Side-chain changes in a nanobody designed against a Proteiniclasticum tail assembly chaperone

The target is a tail assembly chaperone from Proteiniclasticum, or possibly one domain of it. The site is a largely helical surface, where nonpolar side chains lie among charged ones and adjoin short stretches of loop. The binder is a 112-residue nanobody. All structures and binding effects described here are computed, and none has been measured.

Target sequence: MAKVYDIVNRLKNEKPIIKLTEDRSFQVYTSKNSAILIKGIAEDKDIDEFKRIDMIIEAGLGKEALDLVNELELTIPELTIIVNAIMAAISDIELEEMEKLADEEVKKQRKK

Starting nanobody: EVQLVESGGGLVQAGGSLRLSCVASGITLSNYLMAWYRQPPGNERDWVATIYKGDTAYADSVKGRFTVSRDNAKNTLYLQMNSLEPEDTATYYCWDPYDDIWGQGTLVTVSS

A model of the two together, with the target as the first chain:
């Protein structure tokens, strides 16, 4: 008899939400193909960092979210928070954990 | 109704070149992030390249050989593939992530 793994209740198909302001929230595109896209953009080190950030925000949250981010005139640390939140959402981990992973990677690169 | 139609695939010798086209209808491409994916025989779809306005990103395996571009007057996305290798053999798809619309794909076969 074949073993059945019943995972129906674990396949929620719910999109995570990132709240950018008190009044503005956006769903994250977290499908497999969206995650592949976002991770591929994040790994392309040959493009300018700000262009990479724009593409990640657009791919993860959509055009309206990127337009809002650009209107807010955020600092580089604030833009990094948004990128880490998108990466956390597609990886299904907490933002604090993603920030720790990002910090550890920066420390490794500096020690080289 | 949004439709994407790829064309330009075919059989080519290793070291050769092809240009793929993706004609869009029902959507104006000029301000949307668009992507090229490929699916080698018997394998999963994988990311090739992305274009957002004038900015591009590429998978490491195609950098320096492939160029994505857009002709807004023709509402067409292009993938110029140079120095083709047998491992580039795949069905190539263009993708509109925001509407989650794929083209039908165009087959590229690179013979050694």
């Amino acid at each position: 008899m074949a073993k059945v793994y019943d995972i129906v209740n674990r396949l929620k198909n719910e999109k995570p939400i990132i709240k950018l302001t008190e009044d503005r929230s956006f769903q994250v595109y977290t499908s497999k193909n969206s995650a592949i896209l976002i991770k591929g953009i994040a790994e392309d080190k040959d493009i300018d960092e700000f262009k990479r950030i724009d593409m990640i925000i657009e791919a993860g949250l959509g055009k309206e979210a990127l337009d809002l981010v650009n209107e807010l005139e955020l600092t580089i640390p604030e833009l990094t928070i948004i990128v880490n939140a998108i990466m956390a959402a597609i990886s299904d981990i907490e933002l604090e954990e993603m920030e720790k992973l990002a910090d550890e990677e920066v420390k490794k690169q500096r020690k080289k | 109704e949004v439709q994407l139609v790829e064309s330009g695939g075919g059989l080519v010798q290793a070291g050769g070149s092809l240009r793929l086209s993706c004609v869009a209808s029902g959507i104006t491409l000029s301000n949307y992030l668009m992507a090229w994916y490929r699916q080698p025989p018997g394998n999963e779809r994988d990311w090739v390249a992305t274009i957002y306005k004038g900015d591009t990103a590429y998978a490491d395996s195609v950098k320096g050989r492939f160029t994505v571009s857009r002709d807004n007057a023709k509402n067409t996305l292009y993938l110029q593939m140079n120095s083709l290798e047998p491992e580039d053999t795949a069905t190539y798809y263009c993708w509109d992530p925001y509407d989650d619309i794929w083209g039908q794909g165009t087959l590229v076969t690179v013979s050694s």

Residues are numbered sequentially along each chain, not by an antibody scheme. At the start, binder Y37, W47, T50 and W95 gather around target L37, while binder L33 and Y52 meet target E58. Salt bridges join binder E44 to target K32, binder D55 to target K51, and binder K63 to target D44 and D46. All mutations are in the binder. Each trial is built on and compared with the reference, the best design up to that point.

Trial 1 combines S30D and L33V in CDR1 and is predicted to impair binding. Binder S30 has no steady contact with the target, whereas L33 rests against target E58 and A59. The variant yields no reliable pose, so its contacts cannot be read, and the effect of the added charge cannot be separated from that of the shorter side chain.

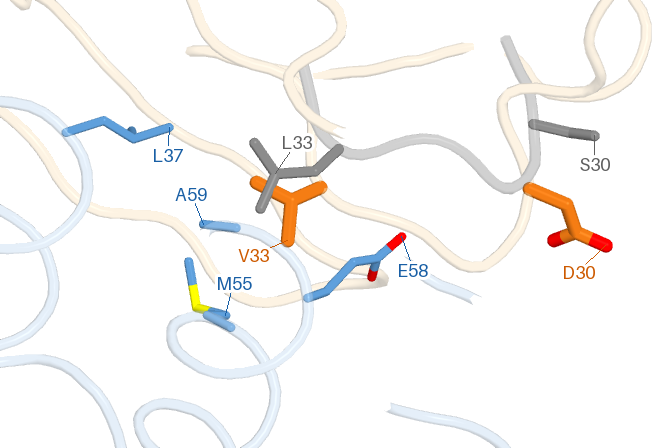
L33V and S30D near target L37, M55, E58 and A59, with old side chains in gray, new ones in orange and target residues in blue. In every panel, a dashed line is a polar contact in that particular model; the text counts only contacts that most of the models share.

Trial 2 makes Y52I in CDR2, and predicted affinity increases greatly. The tyrosine lies against target M55, E58 and L66 and hydrogen bonds to E58. Isoleucine keeps the packing on M55 and E58 while giving up the rest, and binder A57 gains contact with target I41. A compact aliphatic group probably seats CDR2 better than the ring does, enough to outweigh the lost hydrogen bond. Y52I is carried forward.

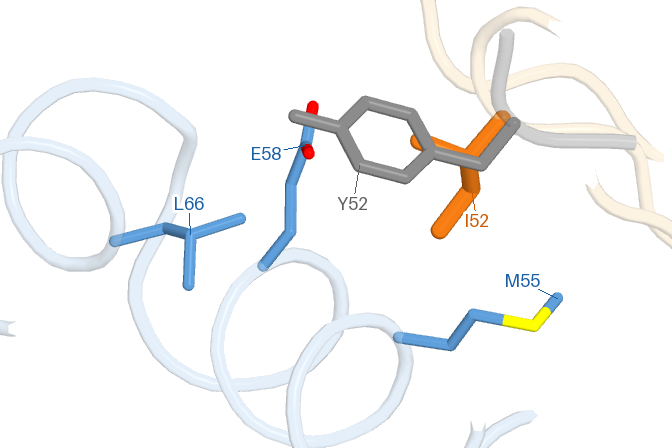
Y52I beside target M55, E58 and L66.

With L33Y and D55Q, trial 3 comes out far behind in the prediction. In the reference, binder L33 touches target A59, and binder D55 in CDR2 packs against target K51 and M55 and forms a salt bridge with K51. The variant cannot be placed with confidence. Tyrosine may crowd the helix, and neutral glutamine cannot form the salt bridge, but either change could be responsible.

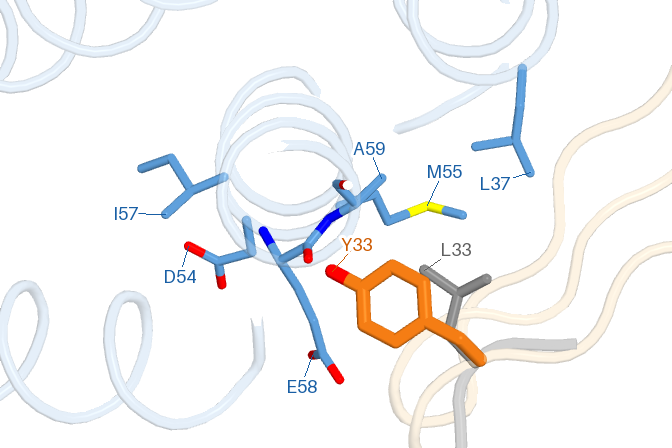
L33Y laid onto the earlier design's pose, near target L37, M55, E58 and A59.

Trial 4 pairs D55E with P97H in CDR3, leaving computed binding about the same. Glutamate preserves both the packing and the salt bridge to target K51, as expected when the charge is kept. Binder P97 only grazes target Y29 and L37, whereas histidine reaches Y29, S34 and A59 and hydrogen bonds to the A59 backbone. These gains may be offset by binder Y98 losing contact with target G62 and the E58 backbone. Neither mutation is kept.

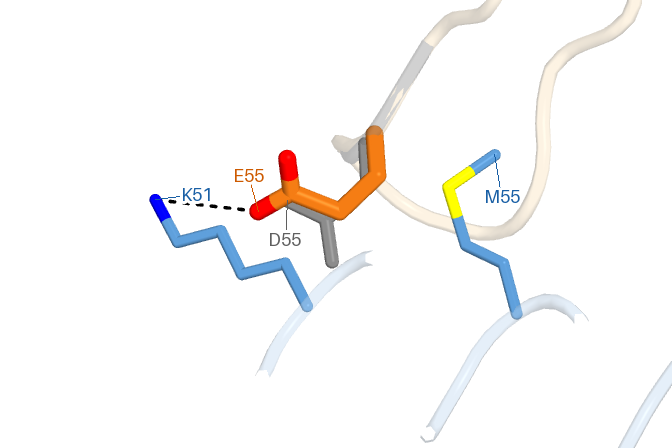
D55E beside target K51 and M55.

In trial 5, A35L at the end of CDR1 is computed to be strongly unfavorable. The alanine makes only faint contact with target L37, which might suggest a gap to fill, yet the leucine variant has no dependable pose. A likely reading is that the surrounding binder residues leave too little room for a long, branched side chain.

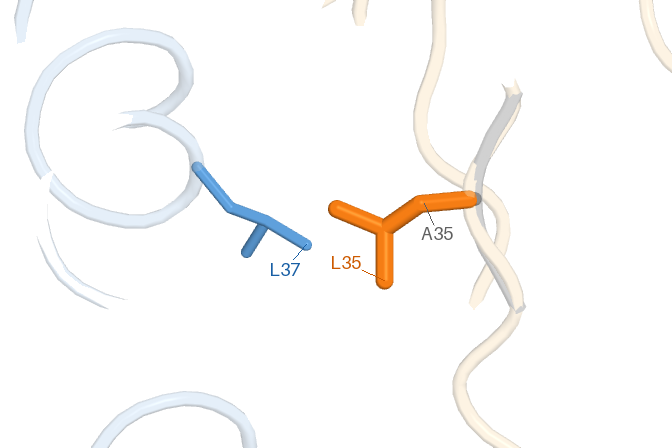
A35L laid onto the earlier design's pose, next to target L37.

Trial 6 introduces A57G in CDR2, and computed binding goes down sharply. The alanine sits against target I41 and D44. Glycine merely brushes target D44, I47 and M55, and binder K63 also stops packing on D44. The methyl group appears to be a useful close contact, and its removal may also make the backbone more flexible.

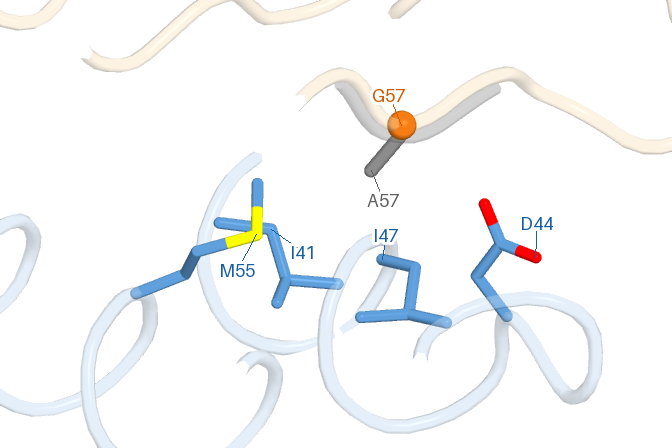
A57G among target I41, D44, I47 and M55.

For L33I with T56P in trial 7, predicted affinity decreases. Isoleucine retains the contact with target A59 and adds L37, while binder position 56 in CDR2 stays marginal to target I47 and M55 as either residue. Elsewhere, binder W47 loses target L37 and binder A57 loses target D44. Proline may distort CDR2, or isoleucine may shift the fit, and the pair does not show which.

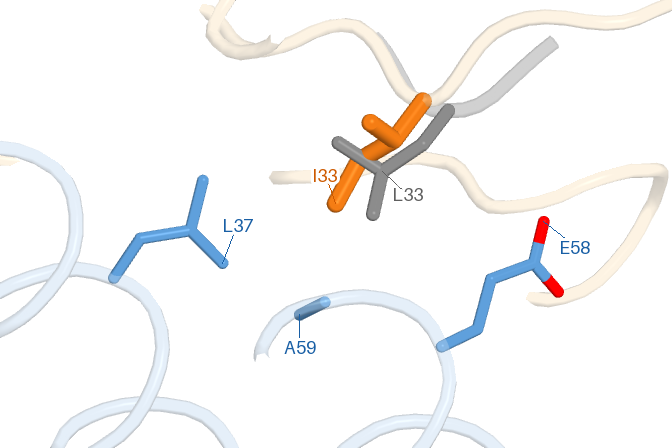
L33I beside target L37, E58 and A59.

Trial 8 tests W95L in CDR3, which is predicted to impair binding severely. The tryptophan spans target N33, S34 and L37, but leucine reaches only N33. A new hydrogen bond from binder R45 to target N33 does not make up the difference. This stretch of helix seems to need the broad face of the indole ring.

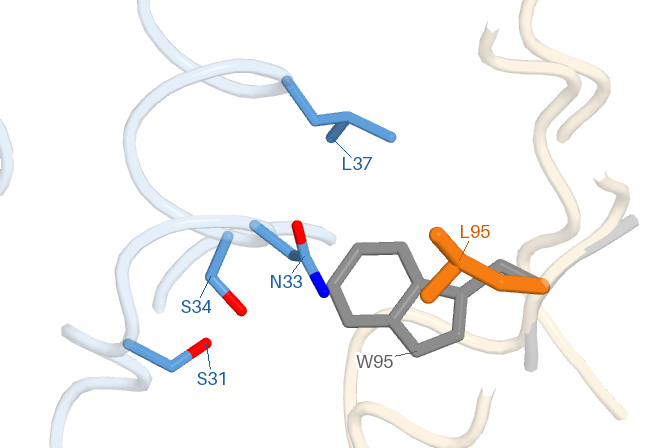
W95L beside target S31, N33, S34 and L37.

Trial 9, L33F with Y98F, comes out behind in the prediction. Phenylalanine at binder position 33 touches target L37 as well as A59. In CDR3, binder Y98 lies on target Y29 and G62 and hydrogen bonds to the side chain and backbone of E58. F98 keeps the packing but, lacking a hydroxyl, loses those bonds. The cost could come from this loss or from the added bulk at position 33.

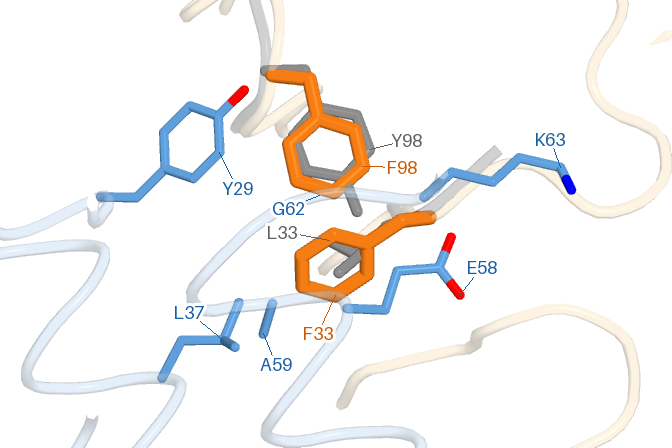
Y98F and L33F with target Y29, L37, E58, A59, G62 and K63.

Trial 10 makes Y98R alone, with little change in predicted affinity. Arginine gives up the tyrosine's contacts apart from a slight touch on target Y29. However, binder Y32 now meets target K63, and binder L33 packs on target E58 and bonds to it through its backbone. CDR1 apparently compensates, so the tyrosine's hydrogen bonds are not indispensable. The reference keeps Y98.

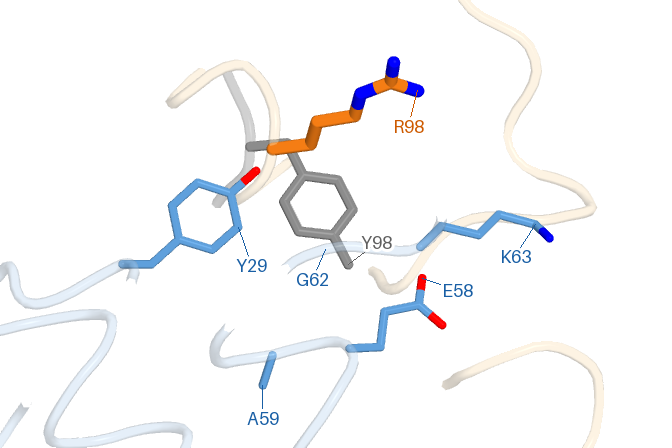
Y98R near target Y29, E58, A59, G62 and K63.

In trial 11, K53R in CDR2 together with P97L is predicted to improve binding. Binder K53 sits near the like charge of target K63, whereas arginine forms salt bridges with target E58 and D67, plausibly through its longer reach and broad guanidinium group. Leucine at binder position 97 packs against target Y29 and S34, where proline offers little. The individual shares are unknown, and both mutations enter the reference.

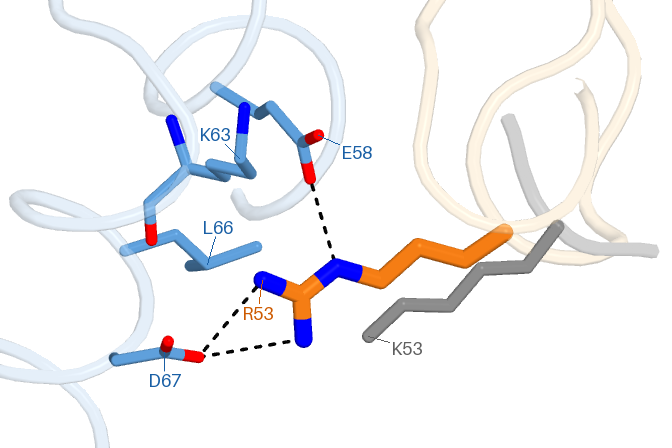
K53R among target E58, K63, L66 and D67.

Trial 12 applies the reversions I52Y and R53K, and the pair is computed to be highly unfavorable. Tyrosine regains contact with target L66, but lysine loses the salt bridges to target E58 and D67 and finds no steady partner. The result agrees with the preference for isoleucine in trial 2. It also shows that L97, which is still present, cannot sustain the predicted gains by itself.

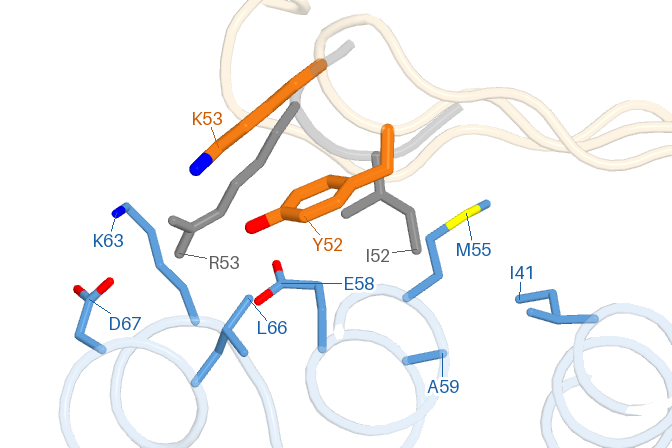
I52Y and R53K with target M55, E58, K63, L66 and D67.

With N31T in CDR1 and Y98N in trial 13, computed binding drops steeply. Binder position 31 only skims target K63 before and after. Asparagine at position 98 loses the hydrogen bond to target E58 and most of the contact with Y29, and binder W95 loses target L37. Because arginine is tolerated at 98 in trial 10, loss of the ring is an incomplete explanation. The compensating contacts with E58 seen there are not gained here, and N31T may also contribute.

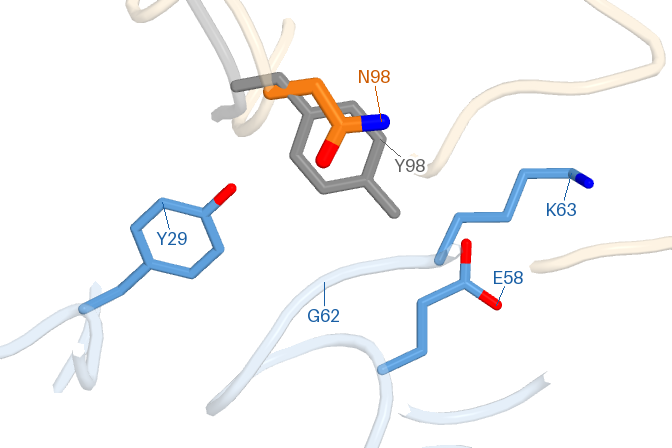
Y98N near target Y29, E58, G62 and K63.

Trial 14 combines L33V and T56S and comes out ahead in the prediction. Valine packs on target E58 as well as A59, while serine remains as peripheral as threonine. Binder N31, T50 and R53 gain packing on target K63, I41 and E58, respectively, suggesting that the smaller side chains let the loops settle closer. L33V also appears in the unfavorable trial 1, so its effect may depend on the accompanying mutation or on the changes adopted since. Both mutations are carried forward.

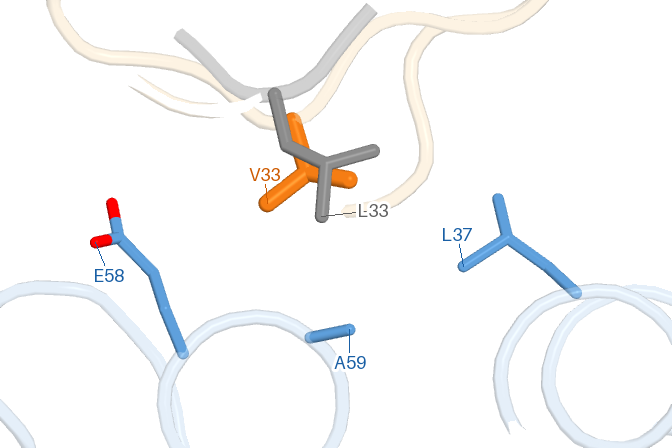
L33V beside target L37, E58 and A59.

Trial 15 makes Y58F in CDR2, and computed binding is essentially unchanged. This binder residue hydrogen bonds to target D44 through its backbone, which phenylalanine does equally well. The hydroxyl seems to add little, and the reference stands.

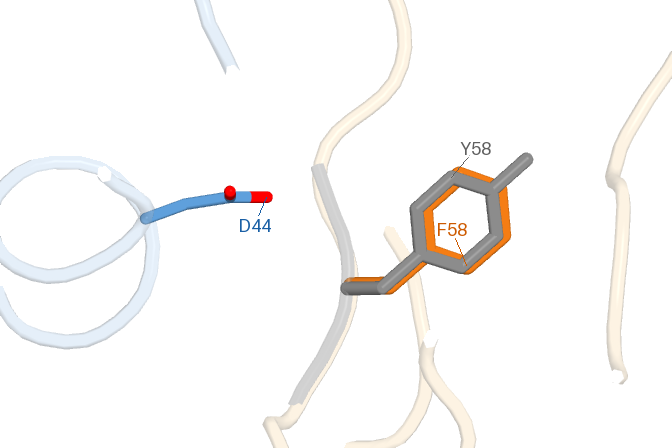
Y58F next to target D44.

A35P, in trial 16, is about neutral in the prediction. Proline packs on target L37 more fully than alanine does, but binder W95 and L97 both lose their contact with L37. One contact seems to be traded for others. Taken with trial 5, this suggests room for a compact residue but not for leucine. A35 is retained.

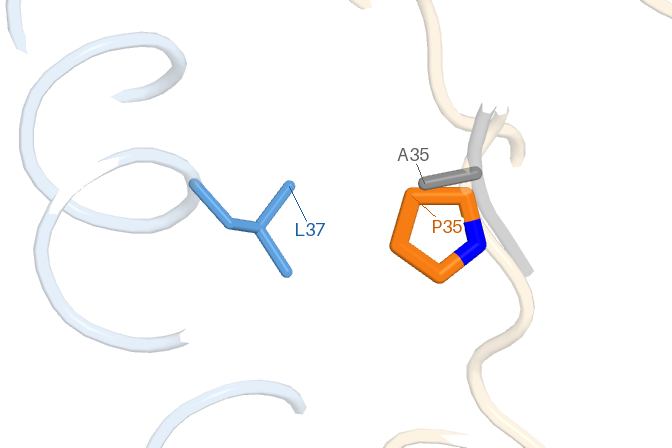
A35P next to target L37.

Trial 17 pairs N31E with R53Y, and predicted affinity falls. Glutamate loses the asparagine's packing on target K63 and only grazes target E58, an acid like itself. Tyrosine at binder position 53 packs on target E58 and K63 and hydrogen bonds to K63, but forfeits the salt bridges to E58 and D67. The lost charge pairing is a plausible cause, although it is not isolated from N31E.

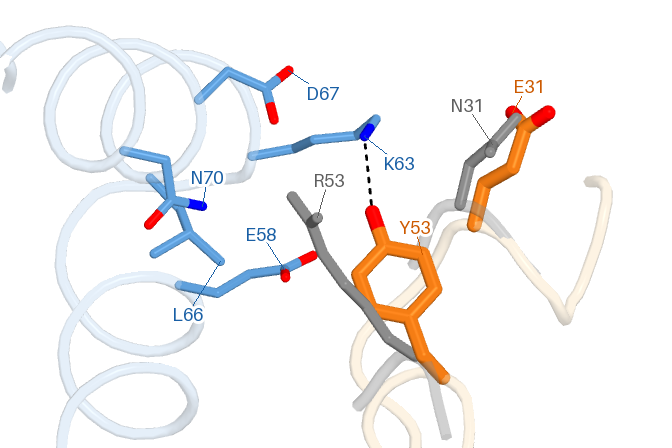
R53Y and N31E with target E58, K63, L66, D67 and N70.

In trial 18, T50V and Y58S in CDR2 make no clear difference to computed binding. Valine resembles threonine in shape and keeps the packing on target L37 and I41. Serine maintains the backbone hydrogen bond to target D44, again suggesting that the side chain at binder position 58 matters little. Binder K63 loses its salt bridge to target D46 without an evident net cost. Neither mutation is adopted.

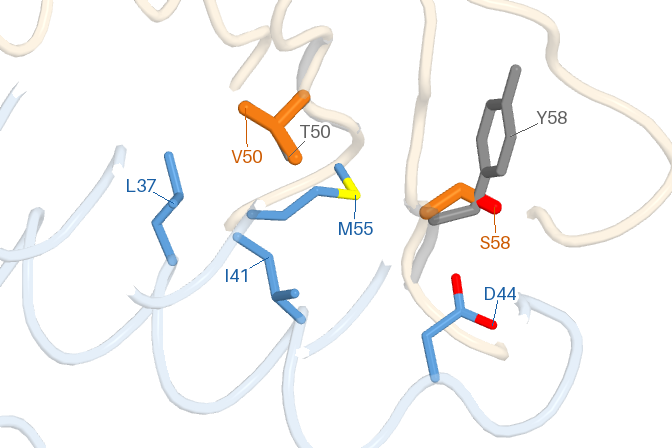
T50V and Y58S with target L37, I41, D44 and M55.

The best design overall is the reference set in trial 14, carrying L33V, Y52I, K53R, T56S and P97L. Its interface is modelled with confidence, and it is predicted to bind far better than the starting nanobody.

Final nanobody: EVQLVESGGGLVQAGGSLRLSCVASGITLSNYVMAWYRQPPGNERDWVATIIRGDSAYADSVKGRFTVSRDNAKNTLYLQMNSLEPEDTATYYCWDLYDDIWGQGTLVTVSS

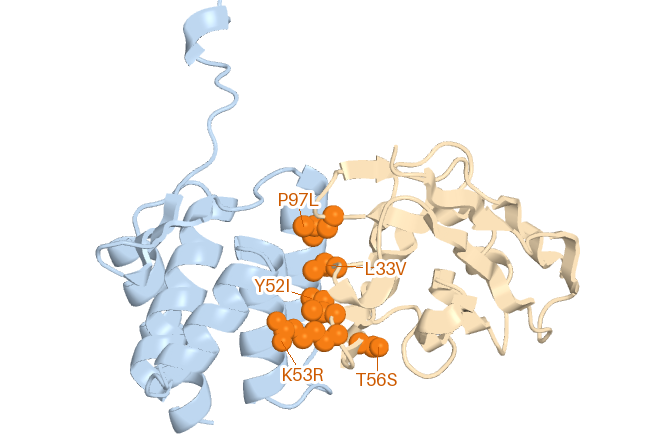
The final complex, with the target in pale blue, the binder in pale orange and the side chains that differ from the start as orange spheres.

For this target, the predictions favor close nonpolar packing along the helices, bordered by complementary charges. The clearest preferences in the binder are isoleucine over tyrosine at 52 against target M55 and E58, tryptophan at 95 across target N33, S34 and L37, and alanine over glycine at 57 against target I41 and D44. Paired mutations support arginine at binder 53 for target E58 and D67, leucine at 97 for target Y29 and S34, and valine at 33, with serine at 56, for target E58 and A59. Either acid at binder 55 pairs with target K51. Binder position 58 contributes through its backbone and tolerates varied side chains, 50 accepts threonine or valine, and 98 accepts tyrosine or arginine.

The predictions argue against leucine at binder 35 and against the smaller side chains tried at 57 and 95. With less certainty, since these were tested only in pairs, they also disfavor aromatic rings at 33, loss of charge at 53 or 55, proline at 56 and asparagine at 98.